The target is an HNH endonuclease signature motif containing protein from Eubacteriales; the sequence may be one domain of it.

Target sequence: MPQRVERPCRAHLCPNTTSNKNGYCDEHQALAVERRGSAYHRGYDKQWAKFRIRYLREHPLCVDCLDKPLPGEPVQPATEIHHIQKLRDRPDLKYHPDNLMALCHKHHSIRTARGE

Starting binder, a 70-residue minibinder: GPPPRFRITKAERPRIARKIARYFIKRPERLEGFLEAMRGMLVEDGDPDVLSSEEQEEFLEAIRELVRAA

Every structure and outcome on this page is computed, not measured: the effect of each sequence change is inferred from how a predictive model rates the modelled interface.

## Mutant 1

In terms of binding, Arg7Tyr/Tyr23Met/Phe34Arg/Ala37Gly is predicted to be a large step backward from the working design, which stays as it is. In the starting design, Phe34 on helix 2 lies against target Leu61, Val75, Gln76 and Pro77, while Tyr23 on helix 1 covers Leu61, Leu66 and Val75. The mutant's own contacts can't be modelled with confidence. Arginine at 34 probably suits this greasy patch poorly, but four mutations arrive together and none can be singled out.

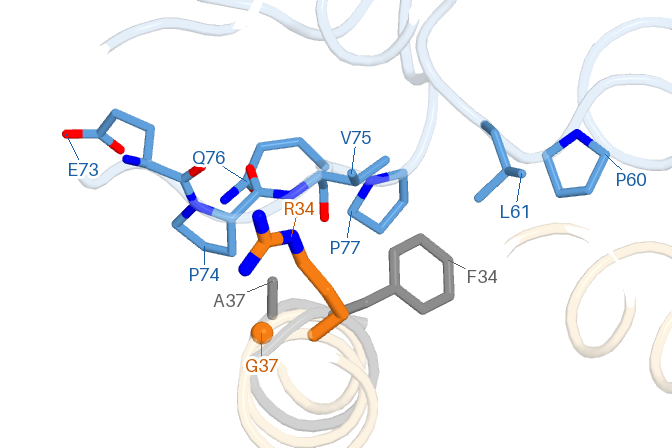
Phe34Arg and Ala37Gly near target Leu61, Val75, Gln76 and Pro77, with the old side chains gray, the new ones orange and the target's residues blue. Dashes in these pictures mark polar contacts in a single prediction; a bond that most other predictions lack is treated as absent in the text.

## Mutant 2

Put simply, Ile8Glu/Lys19Asn/Phe24Tyr/Phe34Glu is predicted to make this binder stick to the target far less tightly, so none of it is kept. Lys19 on helix 1 pairs its positive charge with target Glu58, and Phe24 on the same helix covers Leu61. Ile8 has no steady contact to lose. The new contacts are again too uncertain to read. Asparagine can't replace lysine's charge, and glutamate brings charge to Phe34's largely nonpolar site; either could contribute.

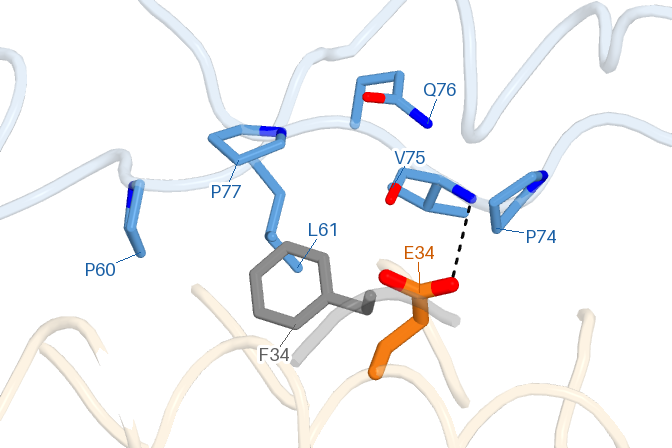
Phe34Glu near target Leu61, Val75, Gln76 and Pro77.

## Mutant 3

Looked at Pro4His today. Predicted call: strongly enhances binding. The mutation becomes part of the working design. Pro4, in the loop before strand 1, touches target Thr79; His4 touches both Thr79 and Leu56. Elsewhere, Phe6 gains contact with Arg57 and Ile20 with Leu61, while Met38 loses Pro77. The larger histidine side chain probably helps by reaching more of the target.

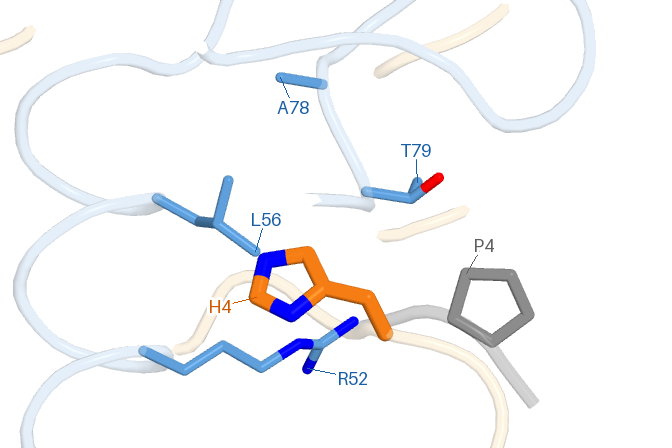
Pro4His near target Leu56 and Thr79.

## Mutant 4

In terms of binding, Arg5Lys is predicted to be neither a gain nor a loss relative to the working design, which keeps Arg5. This loop residue has no steady contact with the target before or after the mutation. Both side chains are positively charged, so a flat result is unsurprising.

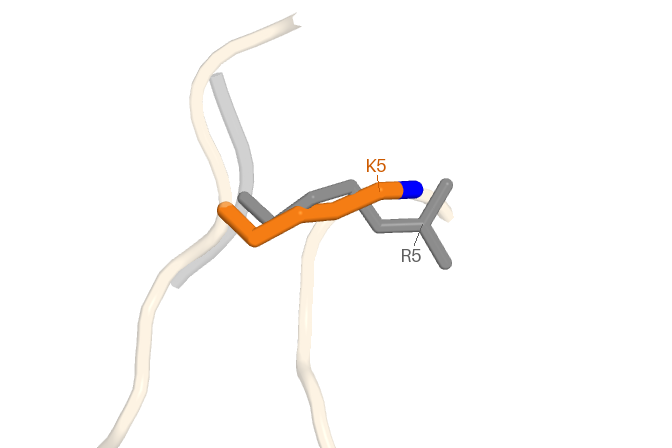
Arg5Lys, with no target residue close enough to be drawn.

## Mutant 5

Put simply, Lys19Val/Ile20Pro/Phe34Tyr/Met38Ile is predicted to make this binder stick to the target far less tightly, and the working design is unchanged. Before the change, Lys19 lies along target Glu58, Ile20 covers Pro60 and Leu61, and Phe34 holds its four-residue patch; Met38 is only marginally in contact with Pro77. The mutant's contacts are not modelled reliably. Proline is a poor fit inside a helix, which may matter at position 20, but the mutations aren't separated.

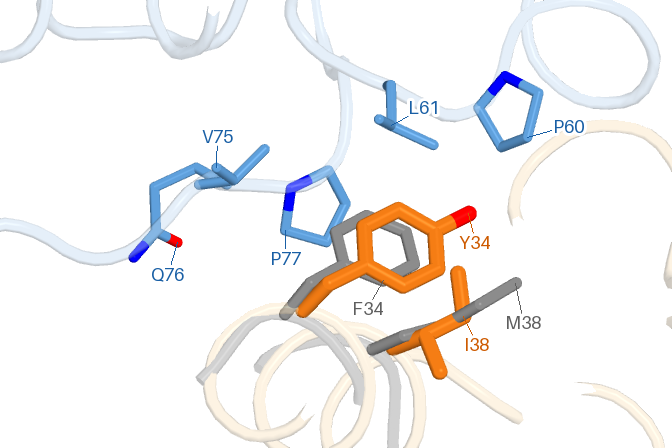
Phe34Tyr and Met38Ile near target Leu61, Val75, Gln76 and Pro77.

## Mutant 6

Looked at Arg7Tyr/Arg15Gly today. Predicted call: does nothing to binding. Neither mutation is carried forward. On strand 1, Arg7 is just within reach of target Arg57, whereas Tyr7 rests against Ile53. On helix 1, Arg15 has a salt bridge with Glu58 that glycine can't make. A gain at 7 may offset a loss at 15, though contacts also shift elsewhere and the pair doesn't settle it.

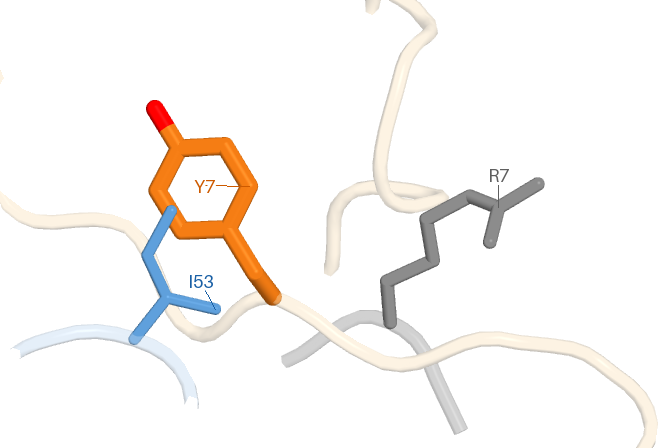
Arg7Tyr near target Ile53.

## Mutant 7

In terms of binding, Tyr23Glu is predicted to be an improvement over the working design and is kept. Position 23 sits on helix 1, where Tyr23 touches target Leu61 and Leu66. Glu23 touches the same two leucines. Nothing in these contacts explains why an acid does better here than an aromatic ring.

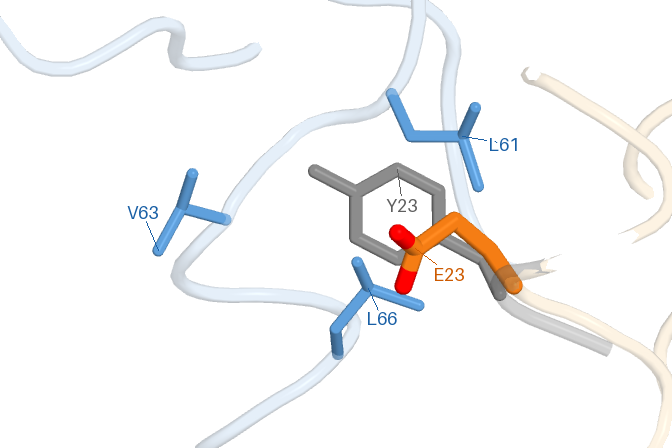
Tyr23Glu near target Leu61 and Leu66.

## Mutant 8

Put simply, Arg7Tyr/Ala37Glu is predicted to make this binder stick to the target more tightly, and both mutations join the working design. Tyr7 rests against target Ile53, and its backbone hydrogen-bonds to Arg57. On helix 2, Ala37 touches only Pro77; Glu37 covers Pro74, Gln76 and Pro77 and hydrogen-bonds to Gln76. Asp45, in a loop, also gains a salt bridge with Arg57. His4 loses Leu56, so that contact isn't essential to the gain. Glutamate's longer, polar side chain probably suits Gln76, but the two mutations share the credit.

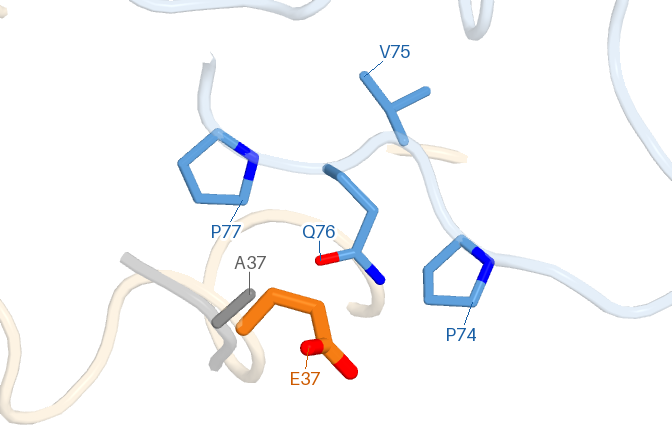
Ala37Glu near target Pro74, Gln76 and Pro77.

## Mutant 9

Looked at Lys19Arg/Asp45Asn today. Predicted call: reduces binding. The working design keeps Lys19 and Asp45. Lys19 has a salt bridge with target Glu58; Arg19 instead hydrogen-bonds to Glu58's backbone and leans on Pro60. Asp45 has a salt bridge with Arg57, while Asn45 has no steady contact. Losing the negative charge opposite Arg57 is a likely part of the cost, though the pair doesn't isolate it.

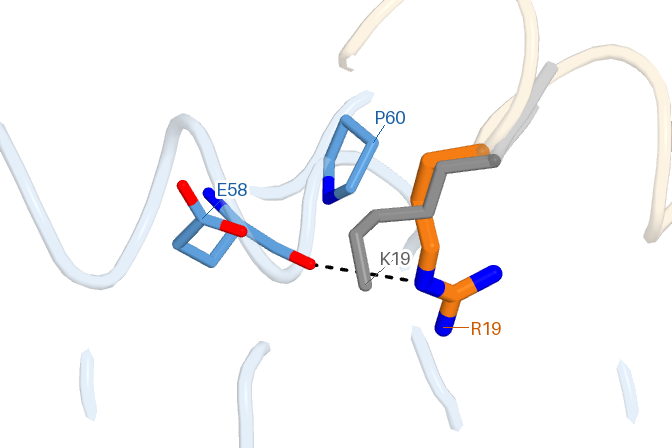
Lys19Arg near target Glu58 and Pro60.

## Mutant 10

In terms of binding, Glu23Met/Met41Phe is predicted to be a step backward from the working design, which remains in place. Met23 still touches target Leu61, as Glu23 does. In the loop after helix 2, Phe41 keeps Met41's contact with Pro77 and adds Thr79. The mutated positions therefore don't explain the loss. Elsewhere, Phe6 and Asp45 both lose Arg57, and Tyr7 loses Ile53, which may be where the cost lies.

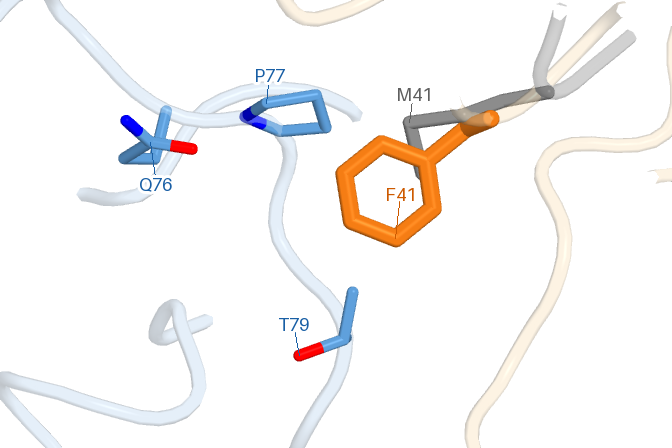
Met41Phe near target Pro77 and Thr79.

## Mutant 11

Put simply, Tyr7Phe/Arg15Met/Phe24Leu/Glu37Ala is predicted to make this binder stick to the target far less tightly, and nothing is carried over. Phe7 keeps the backbone hydrogen bond to target Arg57 but loses Ile53. Met15 has no salt bridge with Glu58. Leu24 is only marginally near Leu61, where Phe24 covers Leu61 and Val75. Ala37 loses the hydrogen bond to Gln76 and most of its contact. Smaller or uncharged side chains probably leave much of the surface unsatisfied, with no way to rank the four.

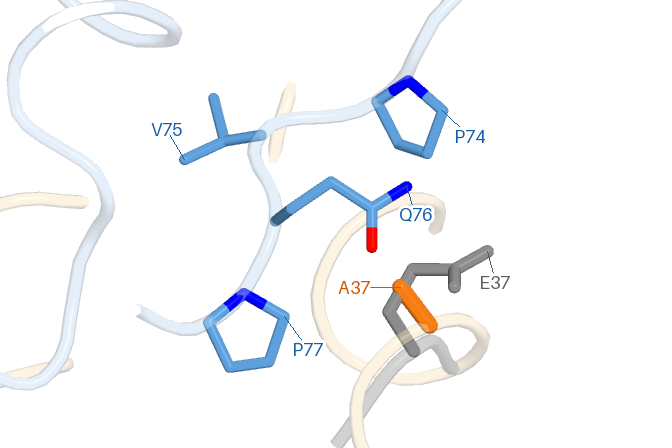
Glu37Ala near target Pro74, Gln76 and Pro77.

## Mutant 12

Looked at Pro3Ser/Ile8Leu/Glu12Asp/Glu36Arg today. Predicted call: enhances binding. All four mutations enter the working design. On helix 1, Asp12 keeps Glu12's contact and salt bridge with target Arg57, but no longer sits close to the like-charged Glu58. That shorter acid is a plausible source of the gain, not a proven one. Ser3 and Leu8 are only marginally in contact, with Thr79 and Arg57 respectively, and Arg36 has no steady contact. Met38 regains Pro77.

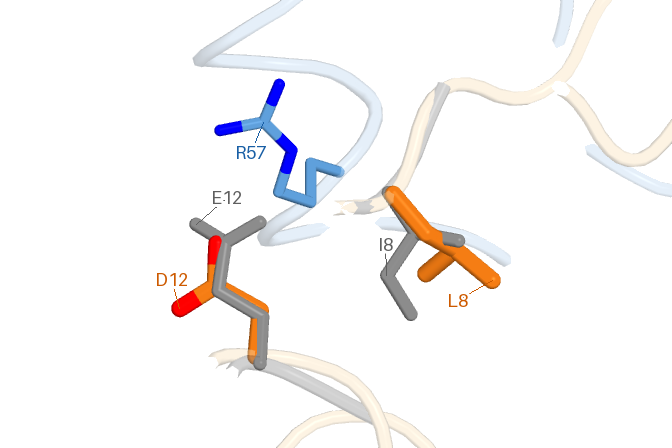
Glu12Asp and Ile8Leu near target Arg57.

## Mutant 13

In terms of binding, Ser3Pro is predicted to be neither a gain nor a loss relative to the working design, which keeps Ser3. This loop residue is at most marginally near target Thr79, and proline has no steady contact at all. With so little contact to lose, position 3 probably contributes little to the previous mutant's gain.

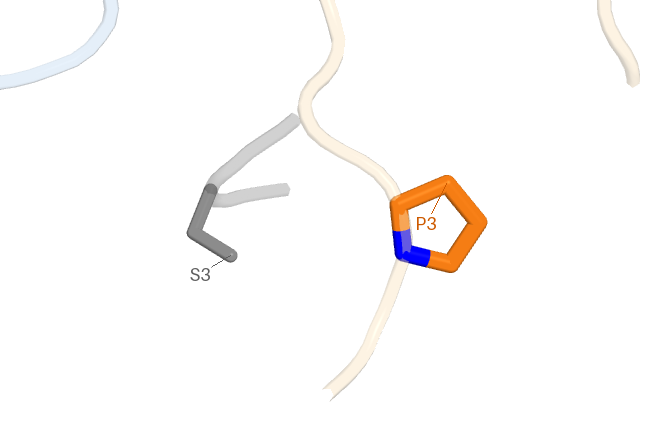
Ser3Pro, with no target residue close enough to be drawn.

## Mutant 14

Put simply, Phe6Trp is predicted to make this binder stick to the target less tightly, so Phe6 stays. On strand 1, Phe6 lies against target Arg57 and Pro60. Trp6 keeps both and adds a hydrogen bond to the backbone of Leu56. The contacts don't account for the loss; tryptophan's extra bulk may simply fit less well.

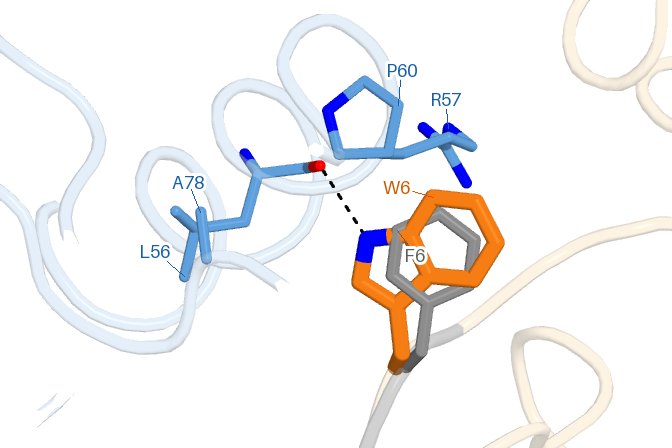
Phe6Trp near target Leu56, Arg57 and Pro60.

## Mutant 15

Looked at Ser3Tyr/Phe6Lys/Tyr7Trp/Asp45Leu today. Predicted call: strongly reduces binding. The working design is untouched. Lys6 gives up the side-chain contacts with target Arg57 and Pro60, leaving a backbone hydrogen bond to Arg57. Trp7 moves from Ile53 to Leu56 and Pro60, Leu45 has no salt bridge with Arg57, and Tyr3 finds no steady contact. Putting a positive charge near Arg57 while removing a negative one probably hurts, but the shares are unknown.

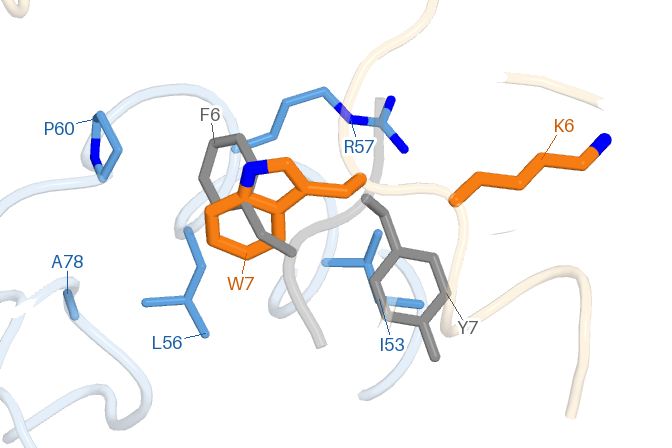
Tyr7Trp and Phe6Lys near target Ile53, Leu56, Arg57 and Pro60.

## Mutant 16

In terms of binding, Glu23Tyr/Lys26Arg/Glu37Gln/Asp45Asn is predicted to be a large step backward from the working design, which is retained. Tyr23 touches target Leu61 and Leu66, so contact there isn't lacking. Gln37 keeps Gln76 and Pro77 but loses Pro74 and the hydrogen bond. Asn45 again lacks the salt bridge with Arg57, and position 26 has no steady contact either way. Three of the mutations remove or neutralize an acid, a plausible shared cause.

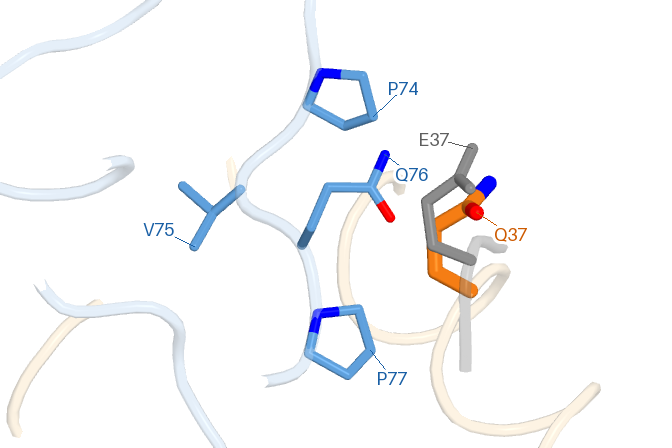
Glu37Gln near target Pro74, Gln76 and Pro77.

## Mutant 17

Put simply, Phe34Glu is predicted to make this binder stick to the target far less tightly, and Phe34 stays. Glu34 touches target Val75 and hydrogen-bonds to its backbone, but Leu61, Gln76 and Pro77 are lost. Phe6 and Tyr7 also lose contacts on the strand side. Here the mutation stands alone: one hydrogen bond probably can't repay the lost aromatic surface.

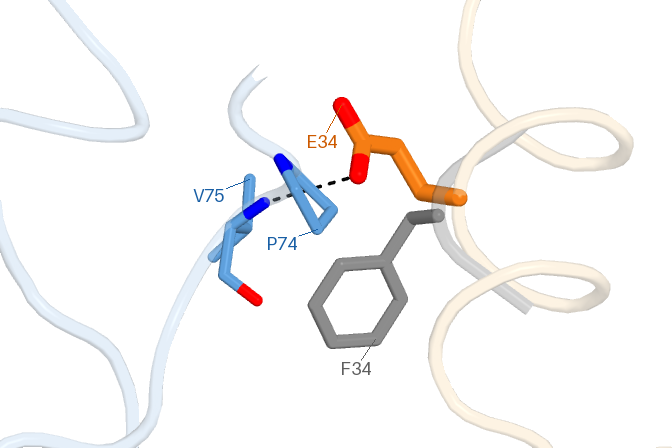
Phe34Glu near target Val75.

## Mutant 18

Looked at Gly33Leu/Phe34Met today. Predicted call: strongly reduces binding. Neither mutation is adopted. Met34 touches only target Val75 of Phe34's four partners, and Leu33 has no steady contact where Gly33 sits marginally near Pro74. The whole binder also shifts on the target. Methionine is nonpolar but lacks an aromatic ring, which may be why it falls short, although Leu33 could share the blame.

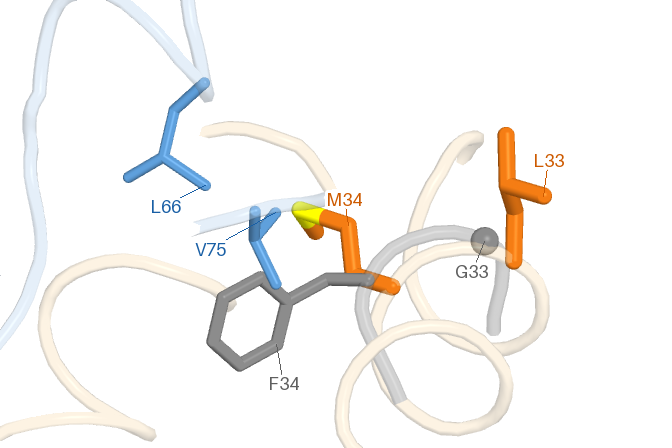
Gly33Leu and Phe34Met near target Leu66 and Val75.

## Final design

The best design overall is the working design as it stands after mutant 12, predicted to bind far better than the start. It carries Pro3Ser, Pro4His, Arg7Tyr, Ile8Leu, Glu12Asp, Tyr23Glu, Glu36Arg and Ala37Glu.

Final binder: GPSHRFYLTKADRPRIARKIAREFIKRPERLEGFLREMRGMLVEDGDPDVLSSEEQEEFLEAIRELVRAA

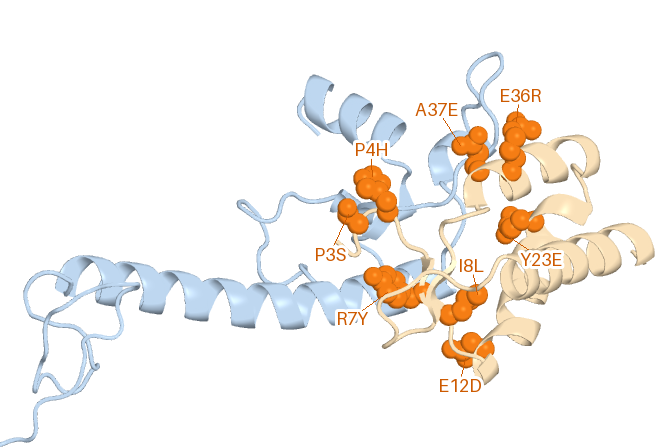
The whole final complex, with the target pale blue, the binder pale orange and the side chains that differ from the start shown as orange spheres.

## What this target wants from a binder

The predictions favor an aromatic anchor at position 34, set against target Leu61, Val75, Gln76 and Pro77. Phenylalanine is best of everything tried, and the glutamate mutant shows the cost of losing it on its own. Phenylalanine is also favored at 6, beside Arg57 and Pro60; tryptophan alone is worse there. Phe24 supports the same greasy surface, though its replacements come only in groups.

Around this core, charge should match. Target Arg57 favors acids at 12 and 45, and every mutant that loses Asp45 does worse, always alongside other changes. Glu58 favors a base at 19, with lysine ahead of the alternatives tried. Arg15 also pairs with Glu58, but its loss is tolerated in one mutant.

Glutamate is favored at 23, for reasons the contacts don't show, and probably at 37, beside Gln76. Tyrosine at 7 looks useful against Ile53, and histidine at 4 helps on its own, although its modelled contacts don't persist. Positions 3 and 5 tolerate the single swaps tried.

What to avoid, on these predictions, is charge or a non-aromatic side chain at 34, lysine at 6, and neutral replacements for the acids facing Arg57.